Shaping a nanobody against a tRNA-modifying enzyme

An arginine sits on one of the helices at this site, its long, positively charged side chain among acidic and hydrophobic neighbors. It belongs to the target, a tRNA-uridine aminocarboxypropyltransferase from Pseudobdellovibrionaceae, and the binder was a nanobody. All structures and binding outcomes here were computed, and none was measured.

Target sequence: MNQPFSRKRKTINPCPTCFLHRQRCICDSIPKLDLKTRLSLIIHAKEMKRTTNTGRLALQALTNSQMIVRGSTTERVDLSSLLDPNYETYVLFPSDDALNLEDLQPQKPVQLIVSDGNWRQASKLNTRHPELGHLPRVKIGAANTAKYHLRKEHFSEGLSTLEAIALAFRIVEGEAVGDSLLALYHKKLTATLEGRGVNLEK

Starting nanobody: QVQLVESGGGLVQPGGSLRLSCVASGFTLDYSIDNWFRQAPGKEREFVAGVYGGIGLTYYADSVKGRFTVSRDDAKNTVYLQMNSLKPEDTGVYYCKRLDLPTGKDLWGQGTQVTVSS

This is the structural model for those sequences.
Amino acid sequence: MNQPFSRKRKTINPCPTCFLHRQRCICDSIPKLDLKTRLSLIIHAKEMKRTTNTGRLALQALTNSQMIVRGSTTERVDLSSLLDPNYETYVLFPSDDALNLEDLQPQKPVQLIVSDGNWRQASKLNTRHPELGHLPRVKIGAANTAKYHLRKEHFSEGLSTLEAIALAFRIVEGEAVGDSLLALYHKKLTATLEGRGVNLEK
Amino acid sequence: QVQLVESGGGLVQPGGSLRLSCVASGFTLDYSIDNWFRQAPGKEREFVAGVYGGIGLTYYADSVKGRFTVSRDDAKNTVYLQMNSLKPEDTGVYYCKRLDLPTGKDLWGQGTQVTVSS
């Protein structure tokens, strides 16, 4: 059975900050969180203009954060900030050999590397950037991953990136930080679905 | 309107167990975070445990890991805190809080007293 509203191709003239239709803008709801933990979002150049990419919304909320664009045709990507020895740096990637994030006992502030919201792009980092291959991988709690994966199947890959970031930050920075980011994710999700004519049951 | 009511507190000896319940009325489905907090006399309220209703992911303060278990029964619209191996430092008033994620609104219960002493 087809959904009552087909996928939108692109929002025309979206808000430059939250990437929603301007009448559905959520910018007043974006928190500003100044944290010791650094988010480093790696995004493919092709994904820079997708309005459903939620990872870039995390950059608006987190002051200690950066975006690293890869896959440009003209320039090598500079990964030197990812090798900053003042951080314990981890790649958020749910591989079988990933450490449970909640089990870490870091001796330095944490830097979390997150790829642009799809699983395939994250796995390509090791192939394309072997200098990152030695970095340990972390995952969010194994006990609930099956339920987590089922919910991701209902959303675009871009819409799930902020949820993953929020859950990771809840572990490393505490409930207030994580809950703020989860609320931002759900506001984005709700506004996106209402713009597509999907009415979330309440 | 959602209302939260805690129960299950009481007096217990060190090493004992209690199970707290938080019953919600007017529940909004699936998109909530349910947290337990506690407050000892003269101290600030502190996070204890929580559950993210979207995927059932649970979180614990370091001081209670391995001893406390948070869970949620959606059919009964109830959040539980199973407290095992209780210590005197677990004494305090325990509050449940529900964050409705789409609206960002918090609700707090009135609290239930837990006292751990000989």

Numbering runs sequentially along each chain, without an antibody scheme. Edited residues are always the binder's, and the residues they touch are the target's. At the start, the target's arginine, R170, and its D179 both formed hydrogen bonds with the binder's N35, while framework residues F37 and F47 rested against the target's E175. Each mutant was made from the best design so far and compared with it.

The first mutant combined Y52A and G54N in CDR2. Y52 had hydrogen-bonded to E163 and H186 and lain against E163, L167 and L182, while the backbone of G54 bonded to R151. The pair was expected to reduce affinity. No reliable complex emerged. Losing the tyrosine's ring and hydroxyl was a plausible cause, though the glycine edit may have contributed.

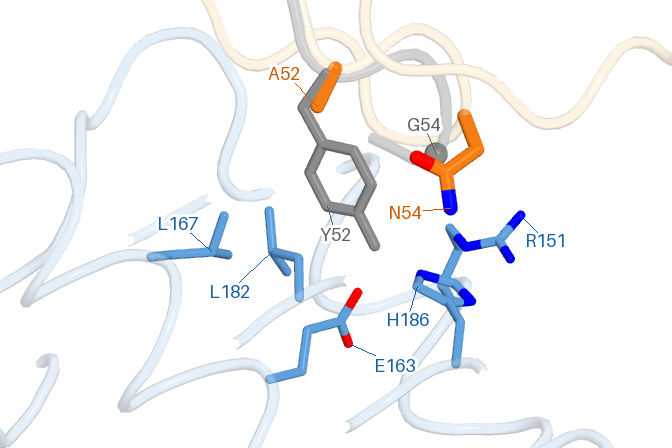
Y52A and G54N near target R151, E163 and H186, with old side chains gray, new ones orange and target residues blue. Each close-up shows one of several predicted models, with close polar atoms joined by dashes; a bond that most other predictions lack is treated as absent in the text.

Y52F kept the ring that met L167 and L182 and removed only the hydroxyl that reached E163 and H186. Affinity was expected to fall. The binder could not be placed with confidence, suggesting that this partly polar spot needed hydrogen bonding as well as a ring.

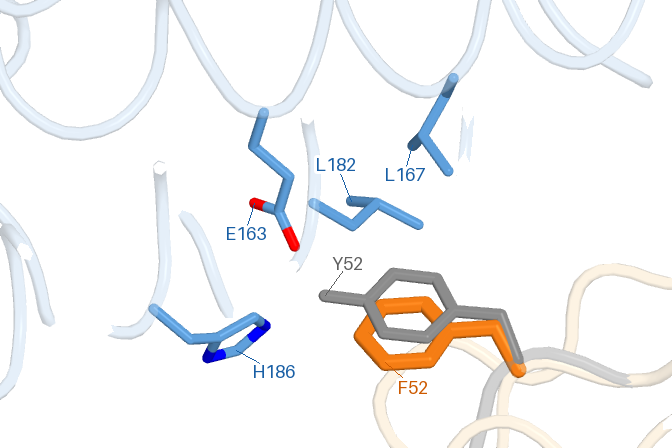
Y52F among target E163, L167, L182 and H186.

In CDR1, Y31Q replaced a ring resting on H186, and I33V shortened a side chain touching D179 and L182. Together they were expected to reduce affinity. The binding pose was uncertain, and either edit could have removed useful packing.

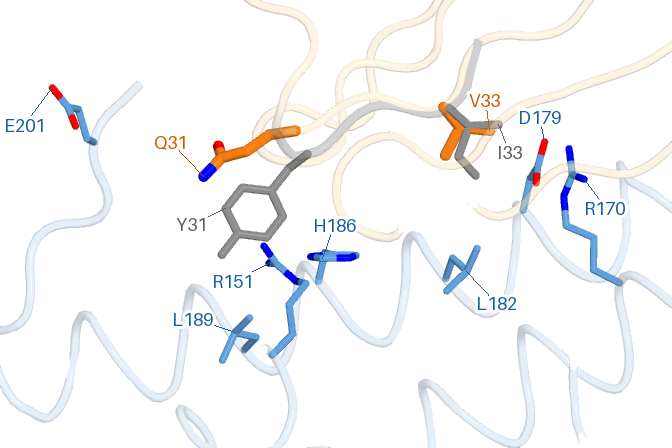
Y31Q and I33V near target D179, L182 and H186.

Y31F took the hydroxyl off the ring beside H186, and G56V added a side chain where glycine had only grazed N144 and K147. Lower affinity was expected. With no dependable pose, the cause stayed open, although a branched valine can strain a loop at a position suited to glycine.

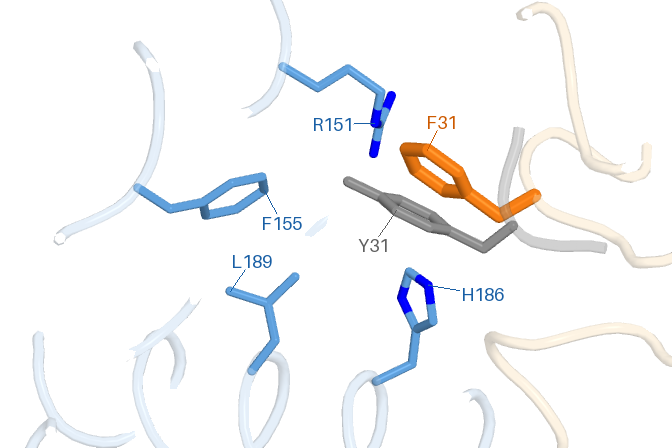
Y31F near target R151, F155, H186 and L189.

Y31G removed the ring on H186 altogether, while G54E put an acid where the backbone had bonded to R151. This mutant was expected to reduce affinity. Its placement was unresolved. Glutamate can pair with arginine, but any such benefit may have been outweighed by lost packing or a less flexible loop.

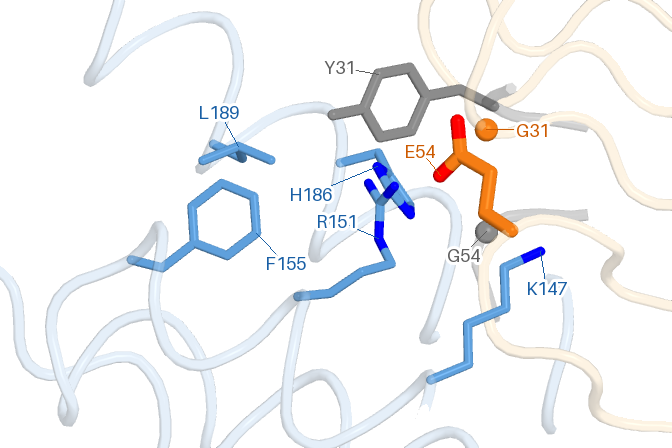
Y31G and G54E near target K147, R151 and H186.

Y59M exchanged a ring lying against R170 and I171 for a flexible chain, and L99Y enlarged a CDR3 residue touching D179. The expected effect was reduced affinity. No convincing pose was found, so lost packing at 59 and crowding at 99 both remained possible.

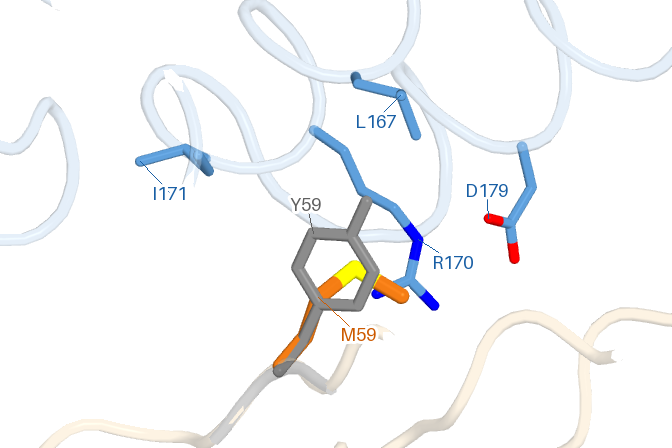
Y59M near target L167, R170 and I171.

Y31W set a larger ring at the H186 contact, and P102Q replaced a proline that brushed H186, K187 and T190. Affinity was expected to drop. The modelled complex was unreliable. Tryptophan may have fitted poorly, or CDR3 may have missed the rigidity of proline.

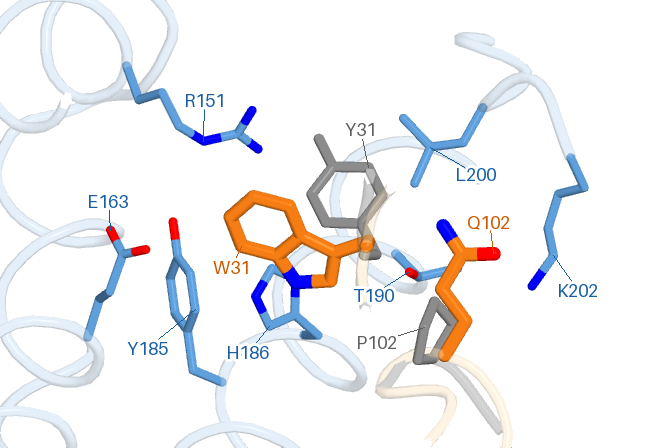
Y31W and P102Q near target Y185, H186 and T190.

G53L added bulk at a position with no consistent target contact, and I55F put a ring where isoleucine had met Y148 and R151. These edits were expected to reduce affinity. There was no trustworthy pose to explain why, though two larger side chains might have distorted this glycine-rich loop.

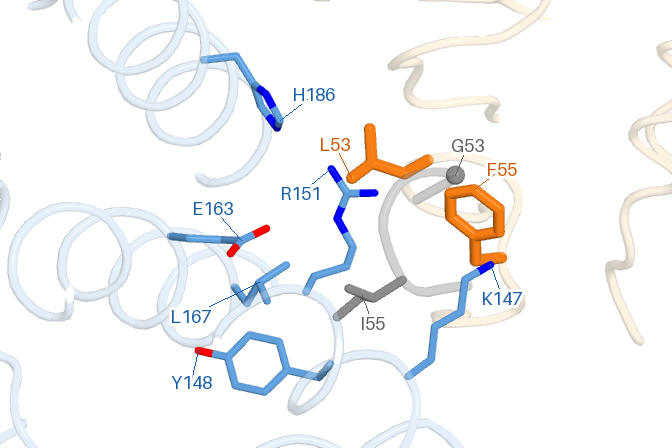
G53L and I55F near target K147, Y148 and R151.

L57F enlarged a leucine touching I140, N144 and L167, while Y59Q replaced the ring on R170 and I171 with an amide. The combination was expected to enhance affinity greatly, and it became the best design so far. F57 lay against I140, L167 and I171, and Q59 rested on R170, hydrogen-bonding to both its side chain and its backbone. The binder's I33 also gained contact with R170 and lost L182. The two edits seemed complementary, with phenylalanine taking over the hydrophobic I171 and glutamine supplying polar partners for the arginine, but their separate contributions were unknown.

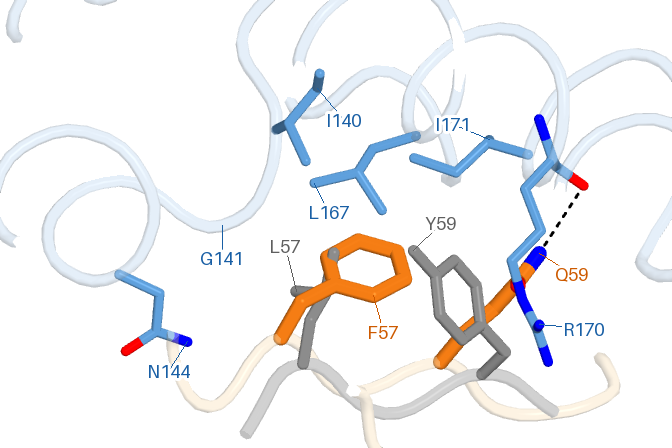
L57F and Y59Q beside target I140, L167, R170 and I171.

On that new background, I55N swapped a hydrophobic side chain, now resting on N144 and T145, for a polar one of similar size. A large loss of affinity was expected. The mutant had no well-defined placement. Isoleucine's branched, nonpolar shape probably supported local packing or the loop itself, even beside polar target residues.

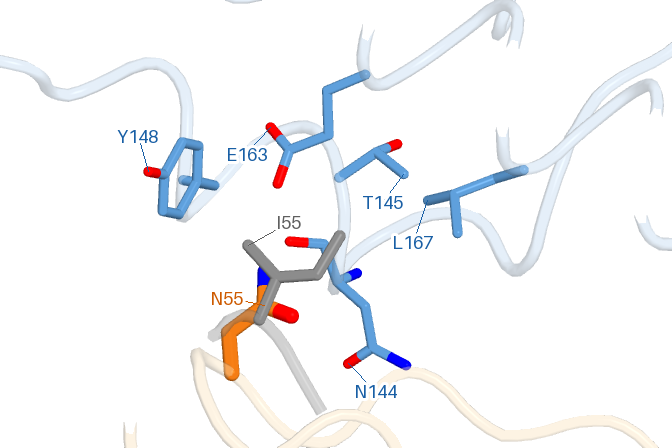
I55N near target N144, T145 and Y148.

Y52P removed the tyrosine that bonded to E163 and H186 and packed against L167 and L182, and G56F placed a ring where glycine had skimmed N144. The pair was expected to reduce affinity sharply. No credible pose remained. Proline could not supply those hydrogen bonds, and both edits would probably have constrained the CDR2 backbone.

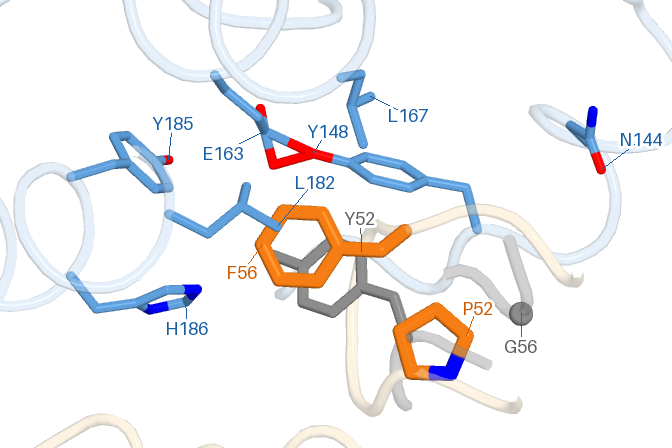
Y52P and G56F near target N144, E163, L167 and H186.

I33V, this time alone, trimmed one carbon from a side chain that now touched R170 and D179. It was expected to enhance affinity and was carried forward into the best design so far. V33 kept D179 and no longer reached R170. Losing a contact does not itself explain a gain, but the smaller residue may have left the arginine more room. The earlier loss with I33V could therefore have come from its partner Y31Q, or from the different residues then at 57 and 59.

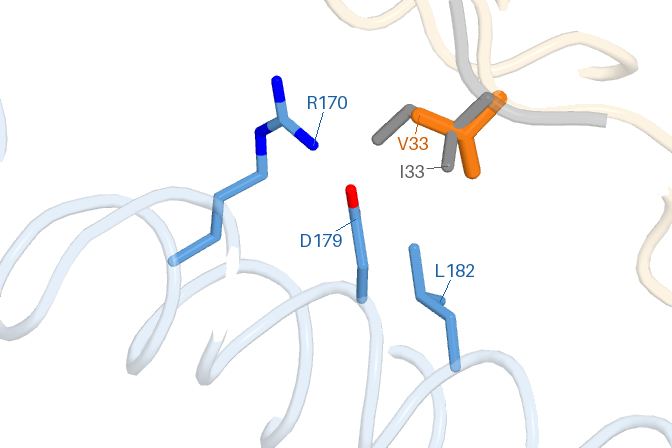
I33V near target R170, D179 and L182.

Q59Y restored tyrosine in place of the glutamine bonded to R170, and P102L replaced a proline that only just reached T190. Affinity was expected to fall steeply. Y59 lay against R170 and I171 without the hydrogen bonds, the binder's F57 lost I171, and L102 merely grazed H186, K187 and T190. The tyrosine appeared to compete with F57 for space while offering the arginine less, although the proline edit may have shared the blame.

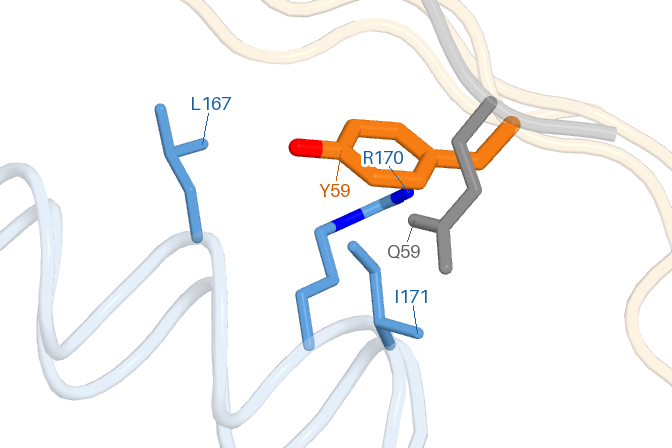
Q59Y beside target L167, R170 and I171.

F57Y added a hydroxyl to the ring nestled against I140, L167, R170 and I171, and L101N made a leucine touching L182, A183 and H186 polar. Much lower affinity was expected. The pose was too uncertain to read, but both edits brought polar groups to largely hydrophobic patches, where burying them is usually costly.

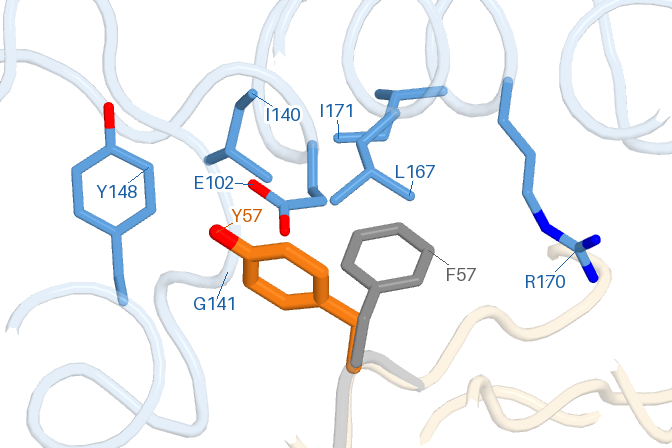
F57Y near target I140, L167, R170 and I171.

Y52R put a flexible, charged chain in place of the ring that met E163, L167, L182 and H186, while P102G loosened CDR3 at its faint contact with T190. This mutant was expected to reduce affinity greatly. It gave no reliable complex. Arginine might have paired with E163, but probably could not reproduce the tyrosine's fit against the leucines, and the more mobile loop may have added a cost.

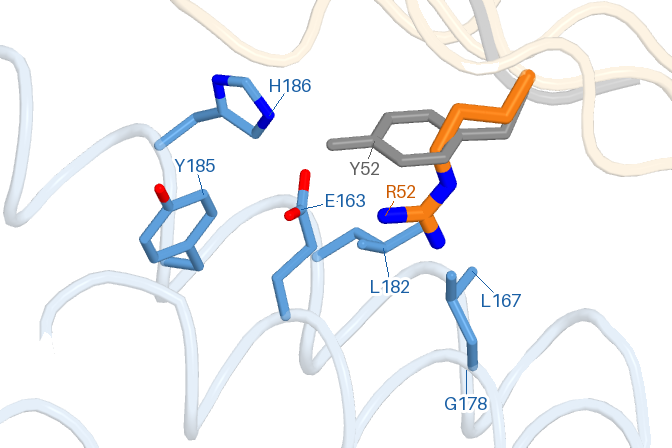
Y52R among target E163, L167, L182 and H186.

The best design overall carried I33V, L57F and Y59Q. Its modelled interface was confident, and its affinity was expected to be far higher than that of the starting nanobody.

Final nanobody: QVQLVESGGGLVQPGGSLRLSCVASGFTLDYSVDNWFRQAPGKEREFVAGVYGGIGFTQYADSVKGRFTVSRDDAKNTVYLQMNSLKPEDTGVYYCKRLDLPTGKDLWGQGTQVTVSS

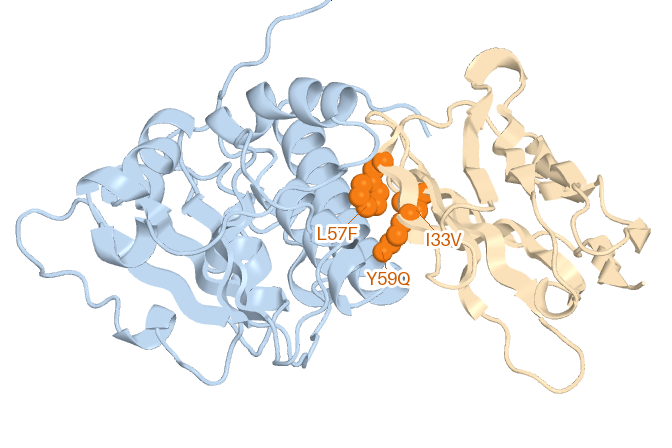
The final complex, with the target pale blue, the binder pale orange and side chains that differ from the start shown as orange spheres.

For this target, the predictions favored a tyrosine at binder position 52, with its ring against the target's L167 and L182 and its hydroxyl toward E163 and H186. They favored phenylalanine at 57, over the target's I140, L167 and I171, paired with glutamine at 59 to hydrogen-bond with R170. On that background, the small valine was preferred at 33, beside the target's D179, and isoleucine was preferred to asparagine at 55. The rest of the modelled interface used the binder's N35 to bridge R170 and D179, its F37 and F47 on E175, its Y31 on H186, and its L99 and L101 along the helix from D179 to H186.

The clearest things to avoid, according to the predictions, were removing the hydroxyl at binder position 52 and putting asparagine at 55. Replacing the binder's Y31, P102 or CDR2 glycines, or adding polar groups at 57 and 101, also fared badly, but those edits came only in pairs and are less certain warnings.